The target is the putative 3-methyladenine DNA glycosylase of Chlorobium luteolum.

Target sequence: MTRLGKQFFTAPTLALTERLLGKIFVRITPSGTVLKGRIVETEAYLGHNDEACHAWRKKTERNRVMFEAPGTLYVYFSYGCHHLLNIVTEPEGTAGAVLIRAMEPVEGIPCMQERRQTTVETALMSGPAKLTSALGVERSSSGRDLFGNEFFLLDAPSPQPSMICTSTRVGISRSRELPWRKYLADSPHVSKGRPS

Starting binder: GLIQLPYADLSKFTLIKKKKGPYGSTLYLYEPNDPSKNYYVLKAYPPKEDKYYYNIADKNDPEALDLLDEIFDDF

Backbone model:
């Protein structure tokens, strides 16, 4: 499998929201454990005219990573219990990101099962906080990129267009009408979230 | 999402779920004793932060219910 480089991220955020489907997210832990998930559900967030985006209207200390180069990880902590993994997708100085909402477990499943305290594989990464828990991704990962040895994407066959569904986004209170969620309809690993 | 509060008085609520979350956190789900109140309270204690988070989940908000289901897996 071929690693995805910076050229993959030259497309606009909305195109990347779809193109990321089927690609393999890899984390290599400090102990050398390889964790892999196939991306099955994504959401787009843009810094302008998107009230659900953290960077809407202004740059803050919390969201400053969203303004970095495409392929940078933006990880934030919410509600005292959730880490959410975003990939920055707009040129440096412009905020935009894709939230990874679900993955299919591919490699390192015993480690994921231990972290998640379950043997059920469809419970490992079938939601945005589930996948970060399974991978051990937390705020210290924020600001790292997908072009090094710790985190990267592997290329994989793009899903057939008929398998890709579009809906409104899940878990937001503003800009609820935007059809910026993409997911693989037949995957049992897609989150249970209800679109707006 | 959920509505975050700086504090919640839970003396009129019943604890209905408690679990260990990821990264050593502890998560508590409360239901009001008053049936006319249409929300849950999610209380979270992440030990690295050493403070409680209080979050309102409106029972009529499908997005809030989806988040509770993700946290508790079978809400």
């Amino acid at each position: 499998m071929t690693r995805l480089g910076k050229q993959f991220f030259t497309a606009p955020t909305l195109a990347l929201t779809e193109r990321l489907l089927g690609k393999i997210f890899v984390r290599i832990t400090p102990s050398g454990t390889v964790l892999k998930g196939r991306i099955v559900e994504t959401e787009a967030y843009l810094g302008h005219n998107d009230e659900a985006c953290h960077a809407w209207r202004k740059k803050t200390e919390r969201n400053r990573v969203m303004f970095e180069a495409p392929g940078t990880l933006y990880v934030y902590f919410s509600y005292g219990c959730h880490h959410l993994l975003n990939i920055v997708t707009e040129p440096e100085g412009t905020a935009g990101a894709v939230l990874i909402r679900a993955m299919e477990p591919v490699e390192g499943i015993p480690c994921m099962q231990e972290r998640r305290q379950t043997t059920v594989e469809t419970a490992l990464m079938s939601g945005p906080a589930k996948l970060t828990s399974a991978l051990g991704v937390e705020r210290s990962s924020s600001g790292r990129d997908l072009f090094g040895n710790e985190f990267f994407l592997l290329d994989a066959p793009s899903p057939q267009p008929s398998m890709i569904c579009t809906s409104t986004r899940v878990g937001i209170s503003r800009s609820r009408e935007l059809p910026w969620r993409k997911y693989l309809a037949d995957s049992p690993h897609v989150s249970k979230g209800r679109p707006s | 999402g959920l509505i975050q509060l700086p504090y919640a008085d839970l003396s009129k609520f019943t604890l209905i779920k408690k679990k260990k979350g990821p990264y050593g956190s502890t998560l508590y789900l409360y239901e009001p004793n008053d049936p006319s109140k249409n929300y849950y309270v999610l209380k979270a204690y992440p030990p690295k932060e050493d403070k409680y988070y209080y979050n309102i989940a409106d029972k009529n908000d499908p997005e809030a219910l989806d988040l509770l289901d993700e946290i508790f897996d079978d809400f």

All structures and binding outcomes here are computational estimates, and none has been measured.

The first mutant, P46->N, is predicted to bind slightly more weakly than its parent, the starting binder. In strand 3, the proline rests against target F77 and G80. The mutant cannot be placed reliably, so a loss of nonpolar contact is only a possible explanation.

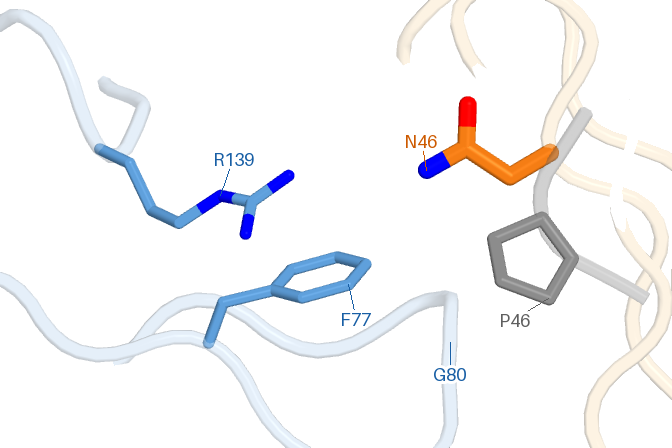
P46->N near F77, G80 and R139, with the old side chain gray, the new one orange and target residues blue. The close-ups each come from a single predicted structure, whose polar contacts are dashed; the description keeps to bonds found in a majority of the models.

G1->H/L2->T/N55->L/E70->G is predicted to impair binding. In the parent, N-terminal L2 and strand 4's N55 hydrogen-bond to target Y79, while E70 in the helix bonds to the backbone of target A129 and K130. Leucine and glycine cannot make side-chain hydrogen bonds, a plausible cost, though the new pose is uncertain.

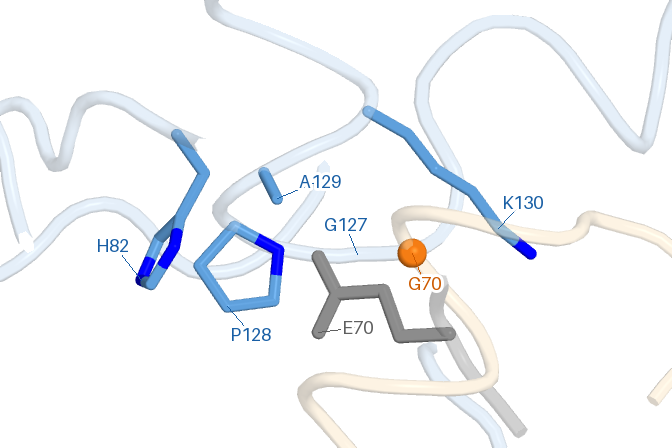
E70->G beside target P128, A129 and K130.

P46->N/E63->Y/L65->M/D69->I is also predicted to bind more weakly, with no dependable pose. Of the helix residues replaced, E63 has the clearest role, forming a salt bridge with target R176, but its share of the loss cannot be separated.

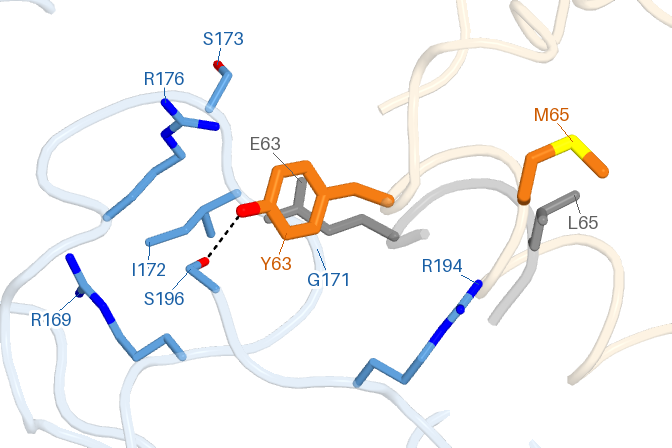
E63->Y/L65->M with target G171, I172 and R176.

D66->Q leaves predicted binding about the same. Glutamine keeps this helix position's hydrogen bond to the backbone of target R194, suggesting that the charge is dispensable here. The starting binder remains the parent.

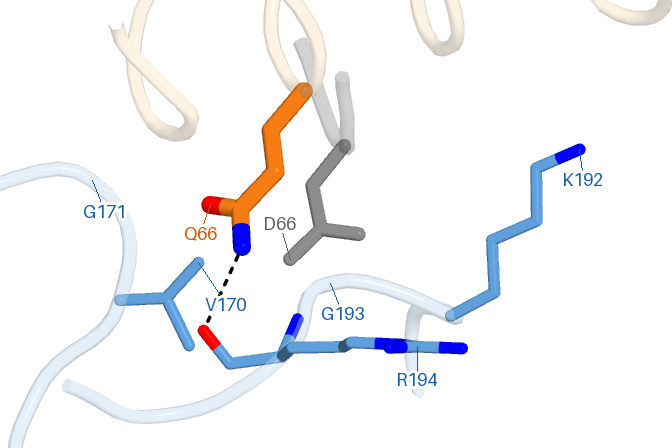
D66->Q near target G193 and R194.

Y53->R/E63->Y/L65->W/D66->I is predicted to impair binding greatly. It removes a strand 4 ring lying against target Y79 and G80, along with helix carboxylates that engage target R176 and R194. Either loss could matter, but the modelled complex is too uncertain to tell.

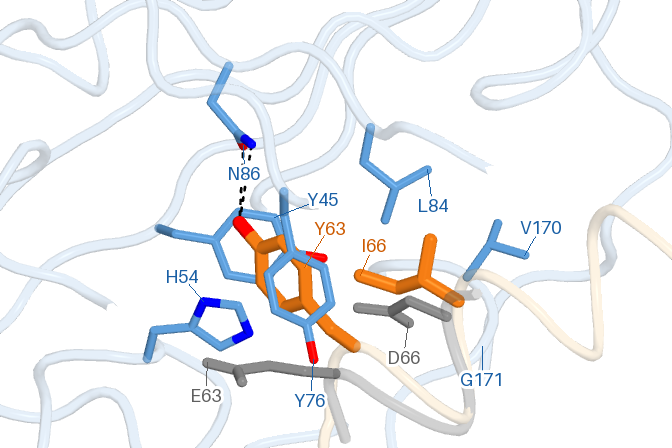
E63->Y/D66->I, with the old binder overlaid on the new pose, near target Y76, V170 and G171.

E63->G is predicted to bind more tightly and becomes the parent. Glutamate contacts target G171, I172 and R176, whereas glycine has no stable partner, so the contacts do not explain the gain. Perhaps a side chain here crowds the target loop.

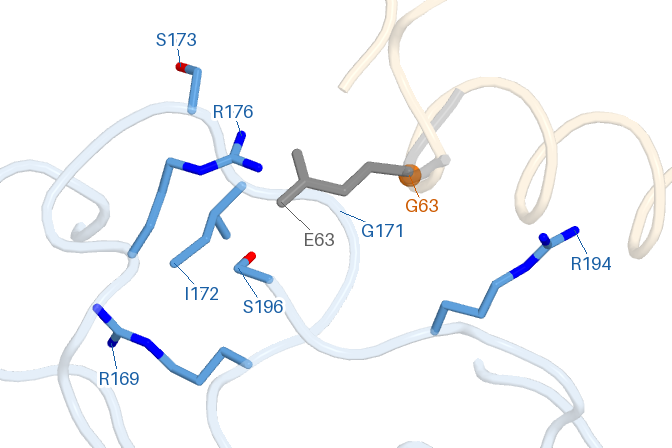
E63->G facing target G171, I172 and R176.

G21->K/P46->L makes little difference to predicted binding and is not kept. Leucine preserves proline's contacts with target F77 and G80. In strand 1, K21 gains a hydrogen bond to the backbone of target C81, but binder Y23 loses its bonds to target T132 and V137, possibly an even trade.

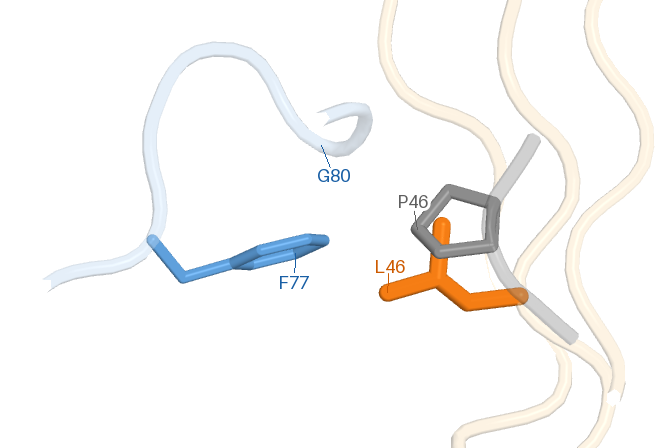
P46->L against target F77 and G80.

With E49->D, predicted binding is essentially unchanged, and the parent stays. The shorter loop side chain gives up contact with target F77 and a salt bridge to R139, which suggests that neither contributes much.

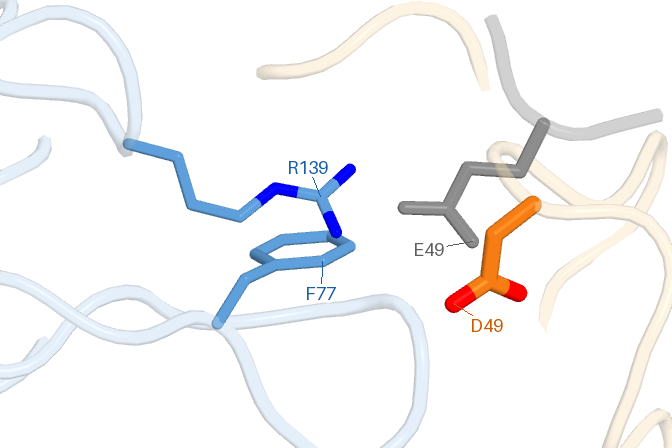
E49->D with target F77 and R139.

L2->M/E49->Q/Y53->H/L67->Y is predicted to bind more weakly. The new residues at 2, 53 and 67 still meet target Y79, though they may fit it less well. Salt bridges from binder positions 48 and 49 to target E138 and R139 also disappear, so no single cause stands out.

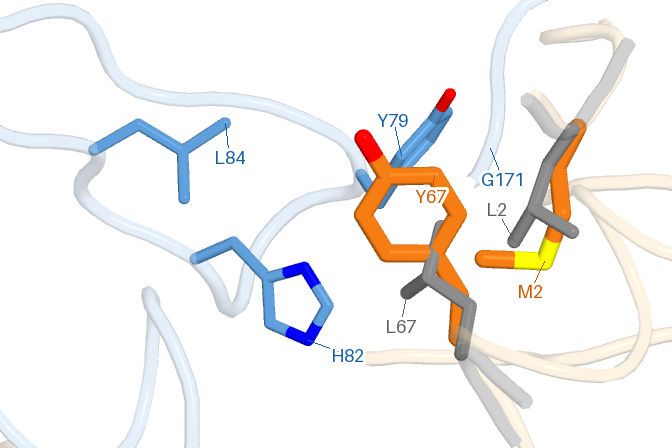
L67->Y/L2->M around target Y79 and H82.

Y23->F/N55->F/G63->Y/L67->F is predicted to impair binding. Phenylalanine at loop position 23 lacks the hydroxyl for bonding to the backbone of target T132 and V137, and F55 likewise loses the bond to target Y79. Although Y63 adds contacts, including with target R176, extra aromatic surface apparently does not compensate.

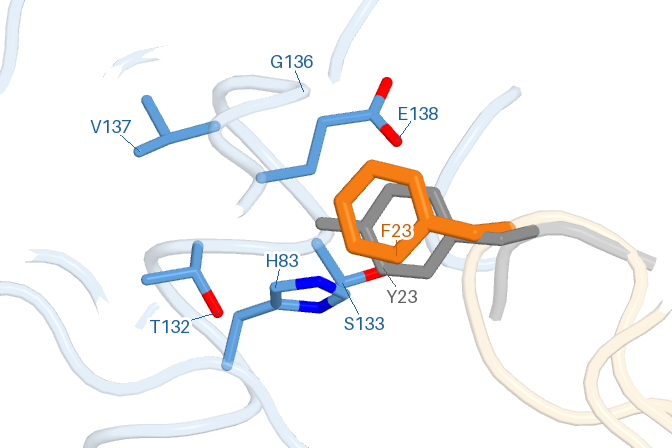
Y23->F among target H83, T132, V137 and E138.

A44->S/P46->N/L67->K/D69->E is predicted to improve binding and is carried forward. The pose shifts, and on strand 3, S44 and N46 replace nonpolar contacts with hydrogen bonds to the backbone of target Y79 and G80. Small polar side chains suit such an exposed loop. In the helix, E69 pairs with target R194, while K67 lies along target Y79 despite the nearby positive charge of R101. Since P46->N alone is slightly unfavorable in the starting binder, its effect either depends on context or is outweighed here.

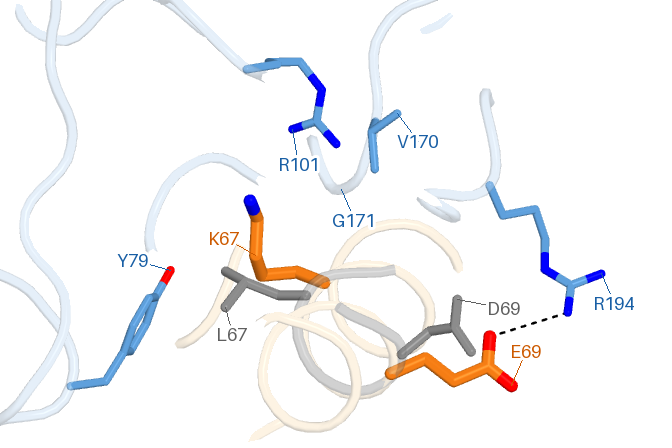
L67->K/D69->E near target Y79, R101 and R194, with the old binder overlaid on the new pose.

Y23->T/N46->P/G63->K/K67->L is predicted to bind far more weakly. It removes the ring that meets target H83 and the amide that bonds to target G80, and puts a long side chain at 63. No trustworthy pose emerges to distinguish these effects.

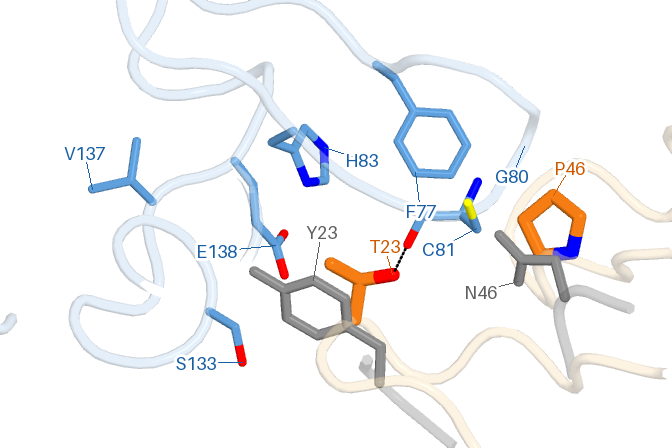
Y23->T/N46->P with target F77, G80 and H83.

D73->W/F75->D is predicted to bind slightly more tightly, making it the parent. Neither new residue at the binder's C-terminal end engages the target firmly, and position 73 loses a backbone hydrogen bond to target K130. The benefit may be indirect, as binder Y23 regains its bond to target T132.

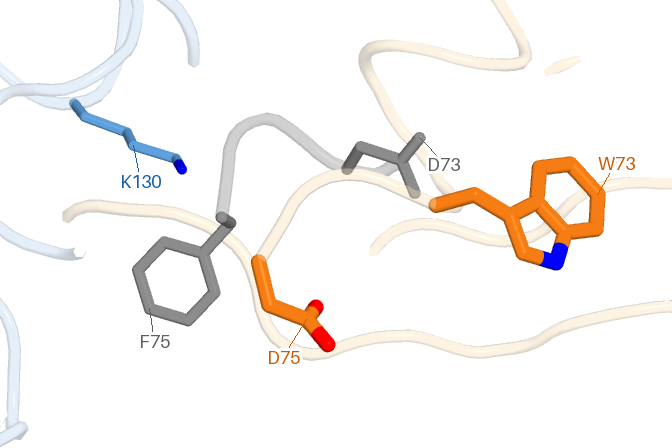
D73->W/F75->D near target K130, with the old binder overlaid on the new pose.

S44->A/N46->D/D74->Q/D75->F is predicted to bind about as well as the parent, which is retained. In a shifted pose, Q74 bonds to the backbone of target A129 and K130, and F75 meets target C81 and H82. These gains may offset the hydrogen bonds lost from strand 3.

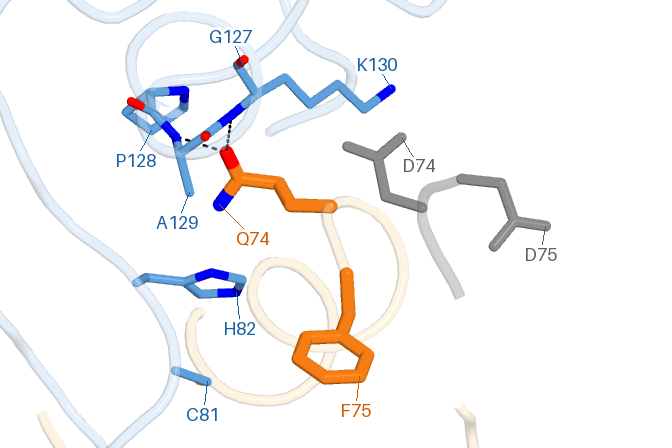
D74->Q/D75->F near target H82, A129 and K130, with the old binder overlaid on the new pose.

For N46->D/G63->D/D66->E/D74->F, the prediction is much weaker binding. D46 and D63 form salt bridges with target R139 and R176, but N46's bond to target G80 and D74's pairing with target K130 are gone. Added salt bridges are thus no guarantee of improvement, and filling position 63 may again be costly.

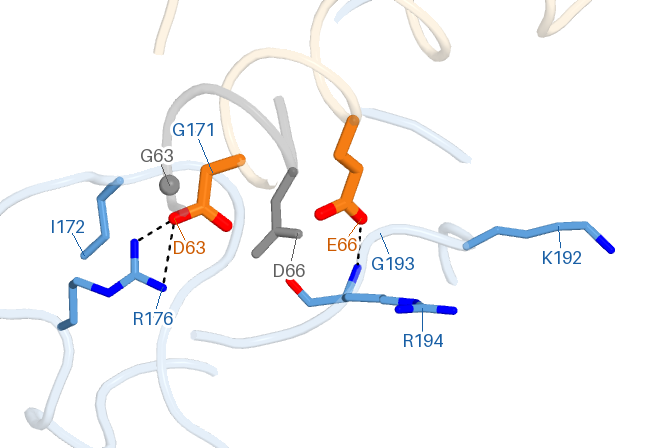
G63->D/D66->E beside target R176 and R194.

D75->F alone has little effect on predicted binding and is set aside. The terminal ring reaches target H82, R116, A129 and K130, a site that aspartate only grazes. Binder S25 and L42 meanwhile lose contact with target C81 and Y79, perhaps cancelling the benefit.

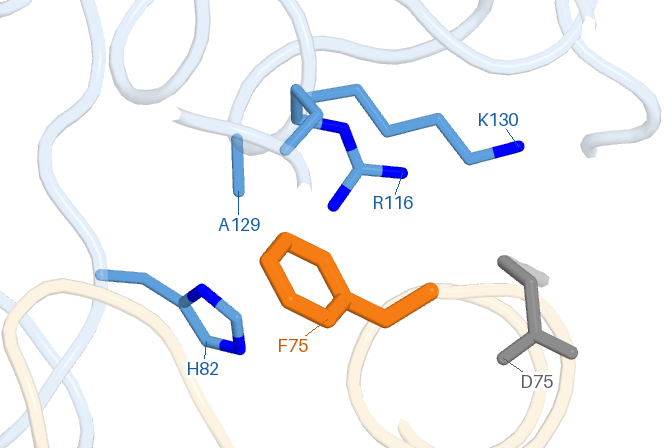
D75->F among target H82, R116, A129 and K130, with the old binder overlaid on the new pose.

K18->E/K37->E/I56->K/D75->F is predicted to improve binding and is adopted. F75 occupies the same site as in the previous mutant, now with a backbone hydrogen bond to target R116. Binder positions 18 (strand 1), 37 (a loop) and 56 (strand 4) make no lasting target contact before or after. Because D75->F alone is neutral, at least one of them appears to help, perhaps through the binder's fold or charge distribution.

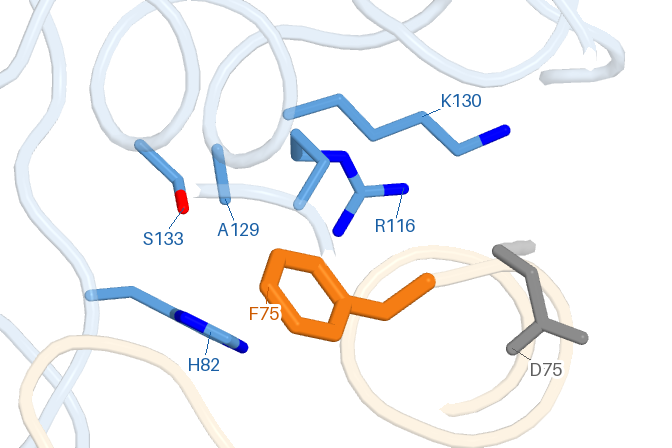
D75->F near target H82, R116, K130 and S133, with the old binder overlaid on the new pose.

L2->M/Y23->I/G63->Q/I71->F is predicted to impair binding severely. Isoleucine cannot reproduce Y23's hydrogen bonds, and phenylalanine may be too bulky where the helix's I71 fits against target Y79 and H82. Both ideas are tentative, since the mutant has no reliable placement.

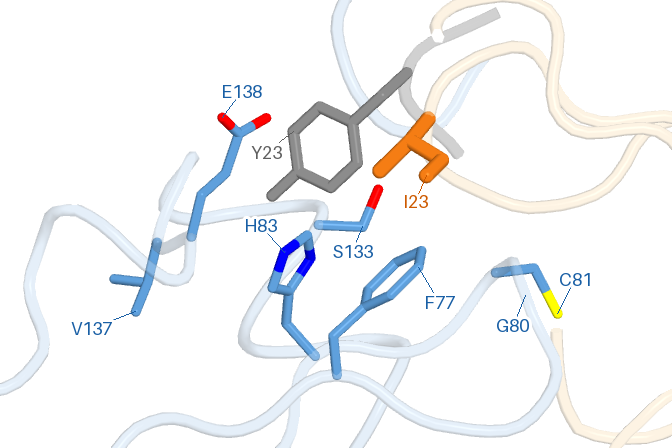
Y23->I near target H83, V137 and E138.

The best design carries K18->E/K37->E/A44->S/P46->N/I56->K/E63->G/L67->K/D69->E/D73->W and is predicted to bind far more tightly than the starting binder.

Final binder: GLIQLPYADLSKFTLIKEKKGPYGSTLYLYEPNDPSENYYVLKSYNPKEDKYYYNKADKNDPGALDKLEEIFWDF

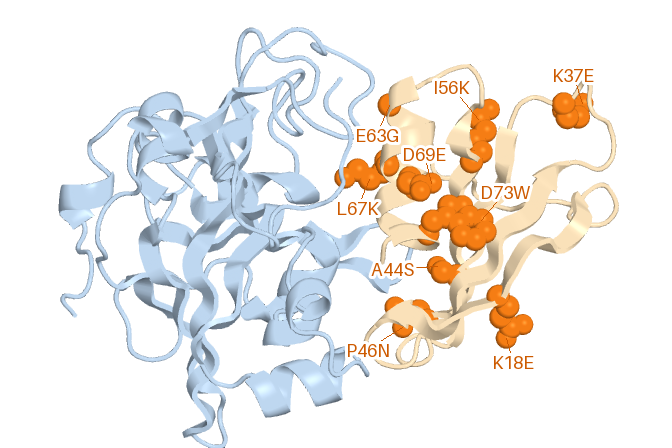
The final complex, with the target pale blue, the binder pale orange and side chains that differ from the start as orange spheres.

The predictions favor a binder that surrounds the target segment from F77 to H83. Binder L2, L27, Y53, N55, K67 and I71 cover it, while small polar residues at 44 and 46 hydrogen-bond to its backbone, although S44, N46 and K67 are supported only as part of a group. At binder position 23 they favor tyrosine, which offers a ring to target H83 and a hydroxyl to the backbone of T132 and V137. Along the helix, the favored design has glycine at 63, opposite target G171 and I172, and glutamate at 70, paired with target R101.

Binder positions 49, 66 and 75 tolerate the single substitutions tried, and residues away from the interface appear to matter too. The predictions argue against replacing Y23, restoring a side chain at 63, or crowding target Y79 and H82 with aromatic rings at 55, 67 or 71, with the caution that most of this evidence comes from mutations made together.